# A nanobody against a Synechocystis tetratricopeptide repeat protein

Target sequence: MKDYKGAISDFSSAIVTNSQSAVAYNFRGLAKSYLGEHKSAIVDFSKAIAIESSDFAIYNSIGIAEHCLKQYIGAIGDYDKAIEINSQFAITYNRRGVAKHYLGDYKGAIADYNKALQVNPDYTEAKENKAVTESKIGRQWRFW

Starting nanobody: EVQLVESGGGLVQAGGSLRLSCVASGITFSSPYMAWYRQPPGNERDWVATILHDITVYADSVKGRFTVSRDNAKNTLYLQMNSLEPEDTATYYCWDRRHSIWGQGTLVTVSS

The predicted pose of the binder on its target:
């Protein structure tokens, strides 16, 4: 069993020792995110980005935390940045698609699921998300 | 291109107040996360305050004395600094996470 409160304590101590450790802020943010402390996690992730701005995985983590807060426009913006840094990570396209789905941009969501499948054709979650989103726009009835 | 310009720094006596402004400009601008940082003379840049959507978060050293706010219509981030102490002497920077950009900084000097 992971001890997320213990991890937060350990990384907080590391940050006192070195306040310029992007790694420590990132991992404390991850621990907070697992505990559901999404606002606090985003602050830690953003402190990590302020130190090292080229880590697409941190932007992806911020997007996930914003999605959990139902801040879908913000989540898409952070996924956009993650994709700008690394366009070959299928998971980010899939997550941006899910955020677009919750905003009602179903065509934009399907485009992102297709990009996820272009990067990883065996990505089962993206296939399933695509099918769910297609059902919302009544795609099957259009063939009649 | 997005550009950040800070203003409002200066010399102030301990116990005094200043209001810093950070004006964002460029072709496109949208950021849910902006922050103030400060760099004391001879030291590393430290986090001061964050505005994230509708919430604000502060470093312990400034909590209760500083207030961050934002006017989206003016693309301006503010830092109201009250009860200033000599330890608040620093160059203050605004930061925009979306574009990973810093302003040029505005110097605040608090004399005892």
């Amino acid at each position: 069993m992971k001890d997320y409160k213990g991890a937060i304590s350990d990384f907080s101590s590391a940050i006192v020792t070195n306040s310029q450790s992007a790694v420590a802020y990132n991992f404390r943010g991850l621990a907070k995110s697992y505990l559901g402390e999404h606002k606090s996690a985003i602050v830690d992730f953003s402190k990590a980005i302020a130190i090292e701005s080229s880590d697409f995985a941190i932007y992806n983590s911020i997007g996930i935390a914003e999605h959990c807060l139902k801040q879908y426009i913000g989540a898409i913006g952070d996924y956009d940045k993650a994709i700008e840094i690394n366009s070959q990570f299928a998971i980010t396209y899939n997550r941006r698609g899910v955020a677009k789905h919750y905003l009602g941009d179903y065509k934009g969501a399907i485009a992102d699921y297709n990009k996820a499948l272009q990067v990883n054709p065996d990505y089962t979650e993206a296939k399933e998300n695509k099918a769910v989103t297609e059902s919302k726009i009544g795609r099957q009835w259009r063939f009649w | 291109e997005v550009q950040l310009v800070e203003s409002g720094g200066g010399l102030v006596q301990a116990g005094g107040s200043l209001r810093l402004s950070c004006v964002a400009s460029g072709i496109t601008f949208s950021s849910p996360y902006m922050a103030w940082y400060r760099q004391p003379p001879g030291n590393e840049r430290d986090w001061v305050a964050t505005i994230l959507h509708d919430i604000t978060v502060y470093a312990d050293s400034v909590k209760g004395r500083f207030t961050v706010s934002r006017d989206n219509a003016k693309n301006t981030l503010y830092l109201q600094m009250n009860s200033l102490e000599p330890e608040d002497t620093a160059t203050y920077y605004c930061w925009d996470r979306r574009h990973s950009i810093w302003g040029q900084g505005t110097l605040v000097t608090v004399s005892s």

The site on this tetratricopeptide repeat protein was mainly helical. In the starting model, the nanobody's CDR2 lay against target K39, I42, E66 and Q71, while CDR3 reached I49, Y59, I62 and D78. CDR1 and the framework covered target V43, S46, K47 and A50. Residues are numbered sequentially along each chain, without an antibody numbering scheme.

All structures and effects described here came from prediction, and none was confirmed by experiment. Each mutant was compared with the baseline, the best design up to that point, and all substitutions were in the nanobody.

## CDR3 beside target Y59 and D78

With R97E, computed binding went up sharply. R97 had formed salt bridges with target E66 and D78, hydrogen-bonded to S46 and touched I62. E97 lay against Y59 and I62 and made a backbone hydrogen bond to Y59, although its negative charge sat close to D78. The whole pose shifted: nanobody Y33 gained hydrogen bonds to target S46 and contact with I49, while framework E44 and R45 left target Q20. Losing two salt bridges would ordinarily be costly, so the gain may have come from the new placement more than from glutamate itself. This mutant became the baseline.

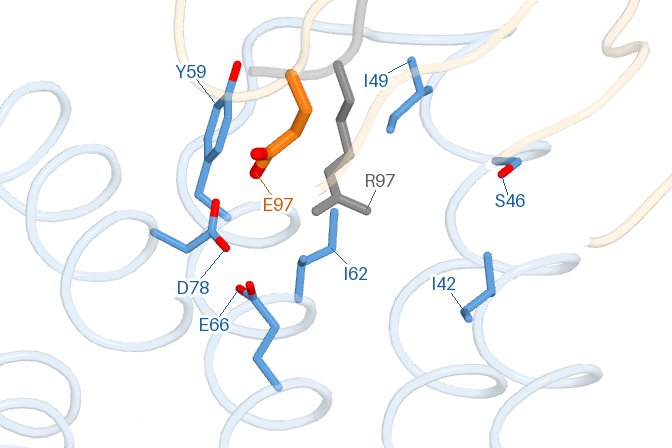
R97E near target S46, Y59, I62, E66 and D78, with the old side chain gray, the new one orange and target residues blue. In every panel, a dashed line is a polar contact in that particular model; some don't hold up in repeat predictions, and the text doesn't count them.

S100K, further along CDR3, sent computed binding far down. Serine had hydrogen-bonded to target Y59, and with lysine the nanobody had no reliable placement. A long cationic chain may have been hard to accommodate near Y59 and the target's own K81.

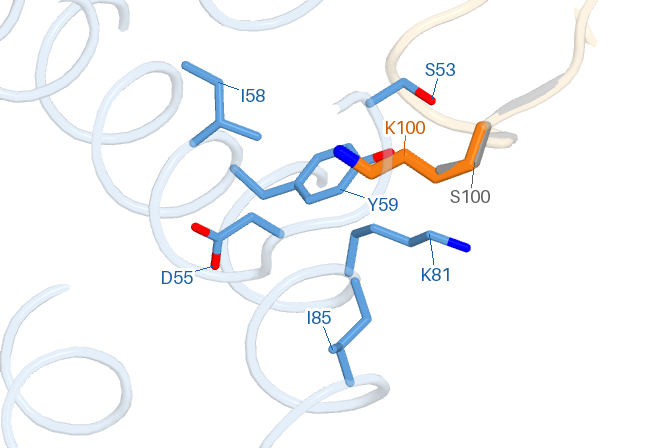
S100K laid onto the baseline pose, near target S53, Y59 and K81.

## CDR1 and the hydrophobic patch

Y33F improved the modelled interface and was carried forward. The CDR1 tyrosine had hydrogen-bonded to the side chain and backbone of target S46 while touching I49 and I62. Phenylalanine gave up those bonds, kept both isoleucine contacts and added F45. Burying a hydroxyl carries a desolvation cost, and this greasy patch apparently suited a plain aromatic ring better.

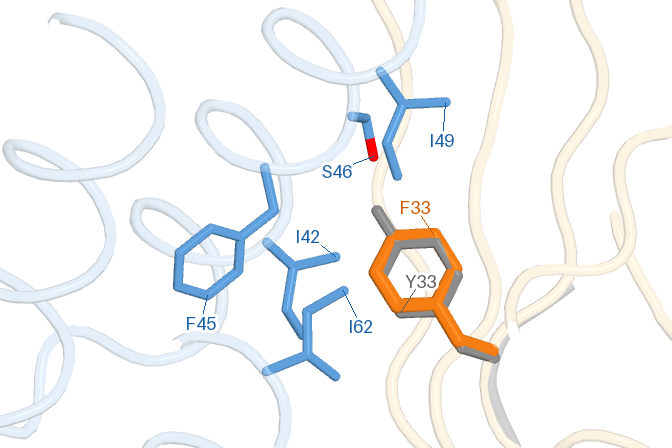
Y33F among target F45, S46, I49 and I62.

## CDR2 along target I42 and E66

The modelled interface deteriorated severely with T50L. This CDR2 threonine had rested against target I42 and hydrogen-bonded to S46. Leucine, larger and without a hydroxyl, could not offer that bond, and no dependable complex emerged.

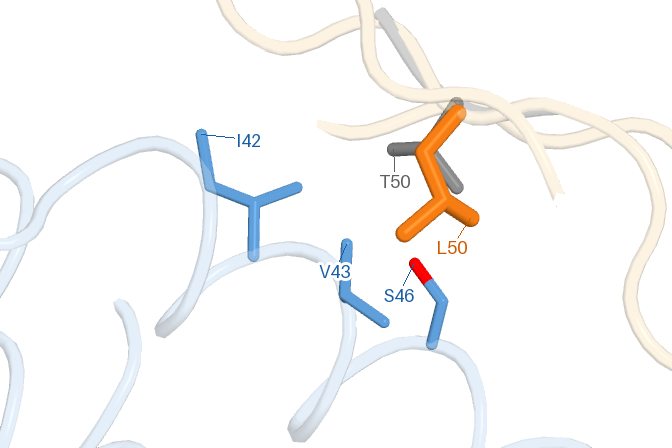
T50L superimposed on the baseline pose, beside target I42, V43 and S46.

The double mutant T50H/H53Y was also expected to hurt greatly. It replaced that threonine together with H53, which had hydrogen-bonded to target E66 and touched Q71. Both positions received larger rings, but the binding mode was too uncertain to show which caused the loss.

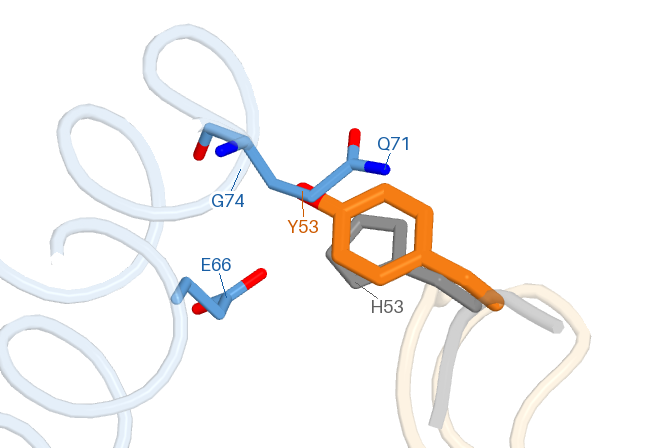
H53Y from the double mutant, laid onto the baseline pose near target E66, Q71 and G74.

Computed binding fell steeply with T50K, which likewise gave no trustworthy pose. Lysine can donate hydrogen bonds, but it is much longer than threonine and costly to bury. All three replacements at position 50 were bulkier than the original, suggesting a tight space against target I42 and S46.

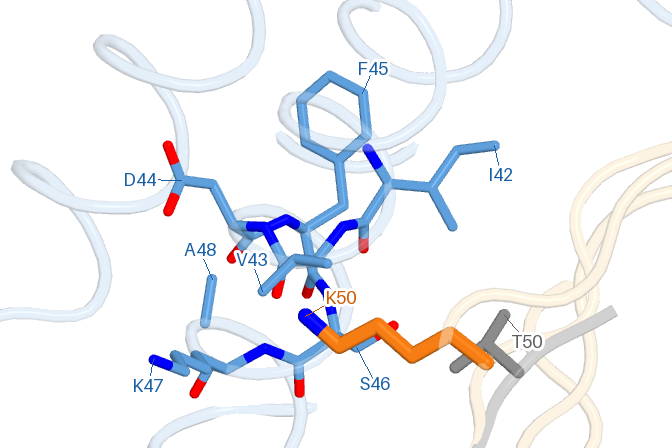
T50K placed on the baseline pose, near target I42, V43, S46 and K47.

H53K/I55F caused a large deterioration of the modelled interface. Besides the bond from H53 to target E66, it put at risk the contacts of I55 with target K39, I42 and L69. Lysine might in principle have paired with E66, and phenylalanine was still hydrophobic, yet the pair could not be docked with confidence. Their separate effects remained unknown.

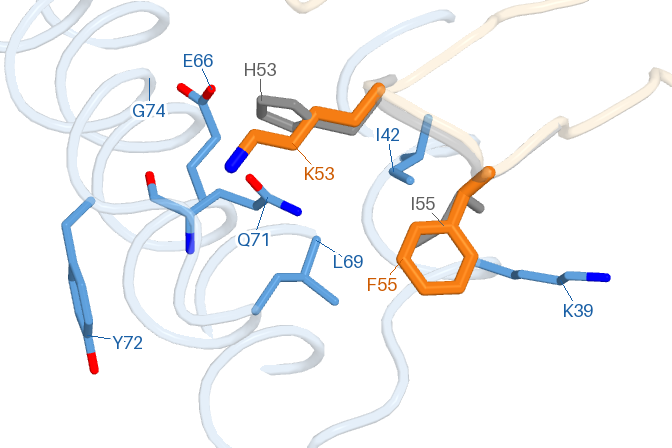
H53K/I55F overlaid on the baseline pose, near target K39, I42, E66, L69 and Q71.

## The surface around target I62

For F33N/E97V, computed binding went down by a wide margin. Where F33 had covered target F45, I49 and I62, the small, polar asparagine only grazed I62. V97 removed the like charge near target D78 and still touched Y59, but lost the backbone hydrogen bond and the I62 contact. Elsewhere, nanobody H53 lost close contact with E66, and new hydrogen bonds from R45 to the target A50 backbone and from S100 to target K81 did not compensate. Uncovering the hydrophobic patch was a plausible cause, though the two substitutions were not separated.

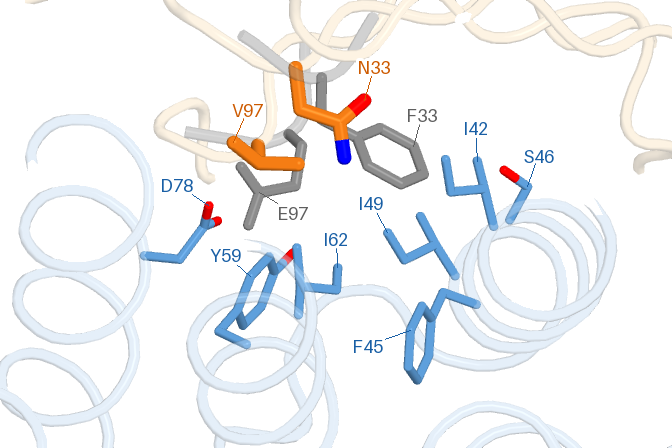
F33N/E97V with target F45, I49, Y59, I62 and D78.

L52M in CDR2 was expected to hurt, though less severely. Leucine had touched target I42 and E66, whereas methionine kept only I42. The branched side chain probably filled this space better than a flexible, linear one.

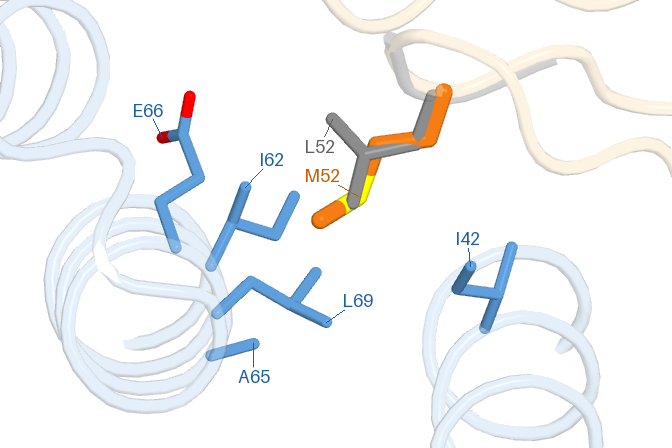
L52M near target I42, I62, E66 and L69.

## CDR3 and its neighbours at the interface

R98H drove computed binding sharply down. The CDR3 arginine had lain over target G77 and formed a salt bridge with D78. Histidine is shorter and mostly neutral, so it probably could not maintain that pairing, and the nanobody found no convincing position.

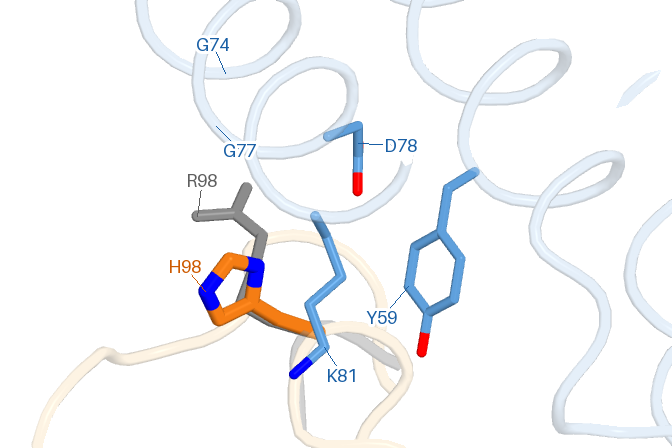
R98H laid onto the baseline pose, near target G74, G77, D78 and K81.

E97G left computed binding essentially unchanged, and the baseline kept E97. Glycine only brushed target Y59 and K81, giving up the glutamate's contacts along with its repulsion from D78. Neighbours filled in: nanobody W95 and S100 settled against Y59, and H99 made a backbone hydrogen bond to K81. The acid was thus dispensable, suggesting that the earlier gain owed much to removing arginine.

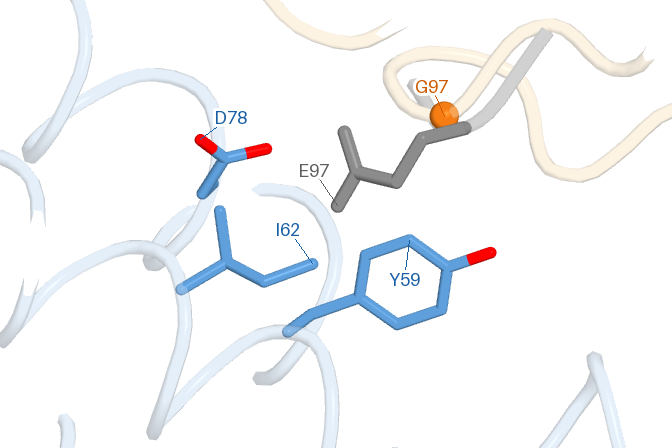
E97G beside target Y59, I62 and D78.

With F33A in CDR1, the modelled interface deteriorated drastically and no reliable pose remained. A methyl group could hardly span target F45, I49 and I62 as the ring had. This single substitution supported the inference that the patch needed a large hydrophobic partner.

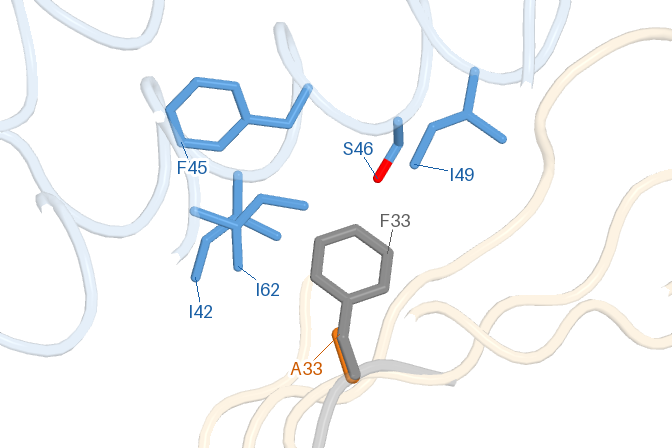
F33A superimposed on the baseline pose, among target F45, I49 and I62.

S100G made no appreciable difference to the modelled interface and was not retained. Glycine lost the hydrogen bond to target Y59 and made only a faint contact there. That bond therefore seemed to contribute little, and the trouble with lysine more likely reflected size or charge.

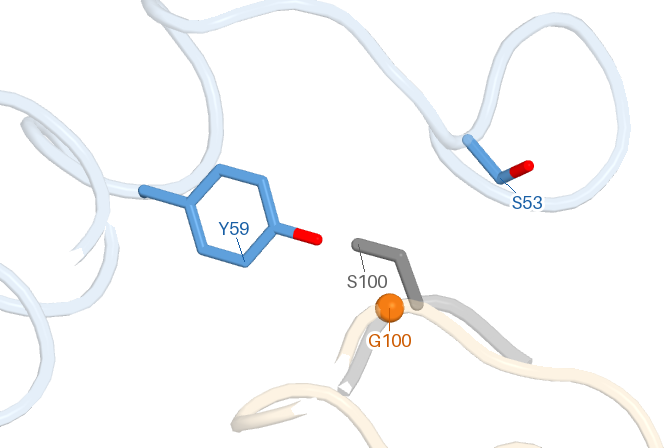
S100G near target S53 and Y59.

R98S/S100T was expected to hurt badly. Serine removed the charge that had paired with target D78, while threonine added a methyl group beside Y59, and the resulting pose was uncertain. The loss of arginine was the likelier cause, given R98H, but S100T was never tested alone.

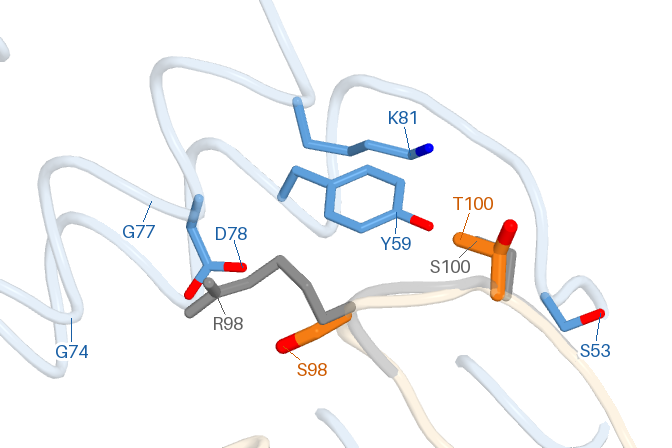
R98S/S100T overlaid on the baseline pose, near target Y59, G77, D78 and K81.

## CDR1 and CDR2 near target E66

Computed binding dropped heavily with L52K. Leucine had bridged target I42 and E66, and lysine yielded no credible complex despite the nearby acid. Together with L52M, this suggested that nonpolar shape mattered more here than a possible ion pair.

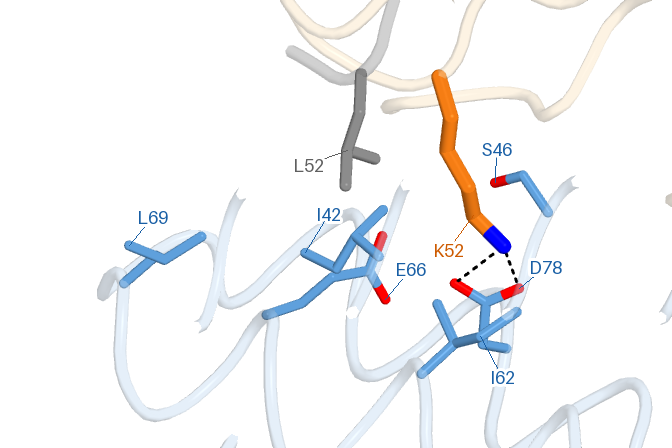
L52K placed on the baseline pose, near target I42, I62, E66 and L69.

S30L/H53Y improved the modelled interface and became the baseline. Neither serine nor leucine at CDR1 position 30 made steady contact with the target. Y53 preserved the histidine's hydrogen bond to target E66 and its contacts with E66 and Q71. Nanobody R98 gained a second salt bridge, to E66, while L52 lost touch with that residue. The added ion pair may explain the gain, but neither substitution could be credited alone. Since tyrosine was tolerated here, T50H was probably the damaging part of T50H/H53Y.

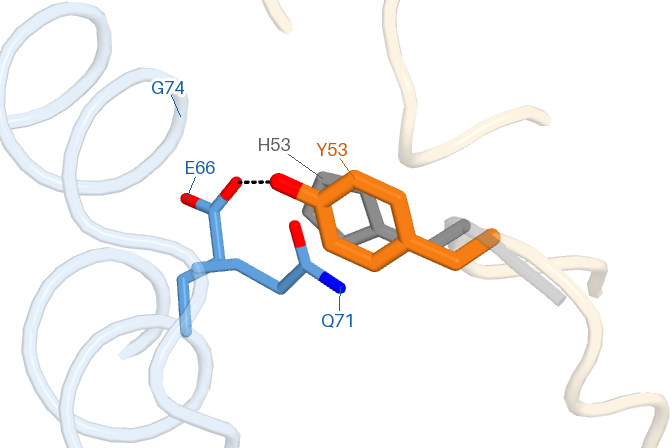
H53Y with target E66, Q71 and G74.

## The resulting interface

The best design carried S30L/Y33F/H53Y/R97E. Its computed binding was far above that of the starting nanobody, and its interface was predicted with confidence.

Final nanobody: EVQLVESGGGLVQAGGSLRLSCVASGITFLSPFMAWYRQPPGNERDWVATILYDITVYADSVKGRFTVSRDNAKNTLYLQMNSLEPEDTATYYCWDERHSIWGQGTLVTVSS

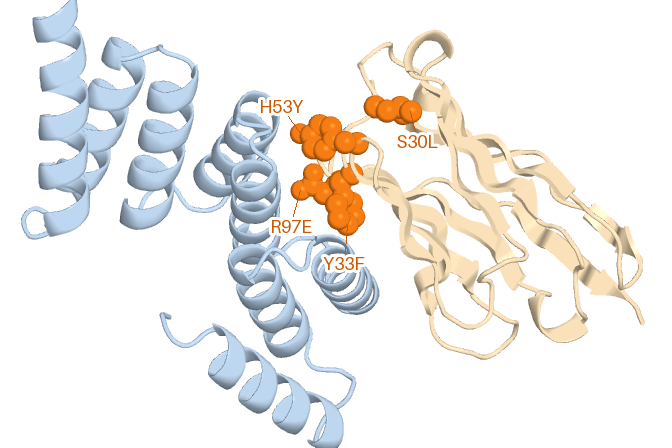
The whole final complex, with the target pale blue, the nanobody pale orange and side chains that differ from the start as orange spheres.

The predictions favored a hydrophobic centre with polar contacts beside it. Target I42, F45, I49 and I62 were best served by phenylalanine at nanobody position 33, with a compact threonine at 50 bonding to S46 and a branched leucine at 52 against I42. Nanobody Y37, W47, I55, V57, W95 and W102 extended the contact surface, although none was varied alone. On the acidic side, the models favored arginine at 98 to pair with target D78 and E66, and accepted tyrosine or histidine at 53 as a hydrogen-bond partner for E66.

Positions 97 and 100 were more forgiving, each tolerating glycine. The predictions argued against arginine at 97, lysine at 50, 52 or 100, added bulk at 50, a small side chain at 33 and loss of the charge at 98. Positive charge was favored only where it fitted the pose, and a nearby acid on the target was not reason enough to add it.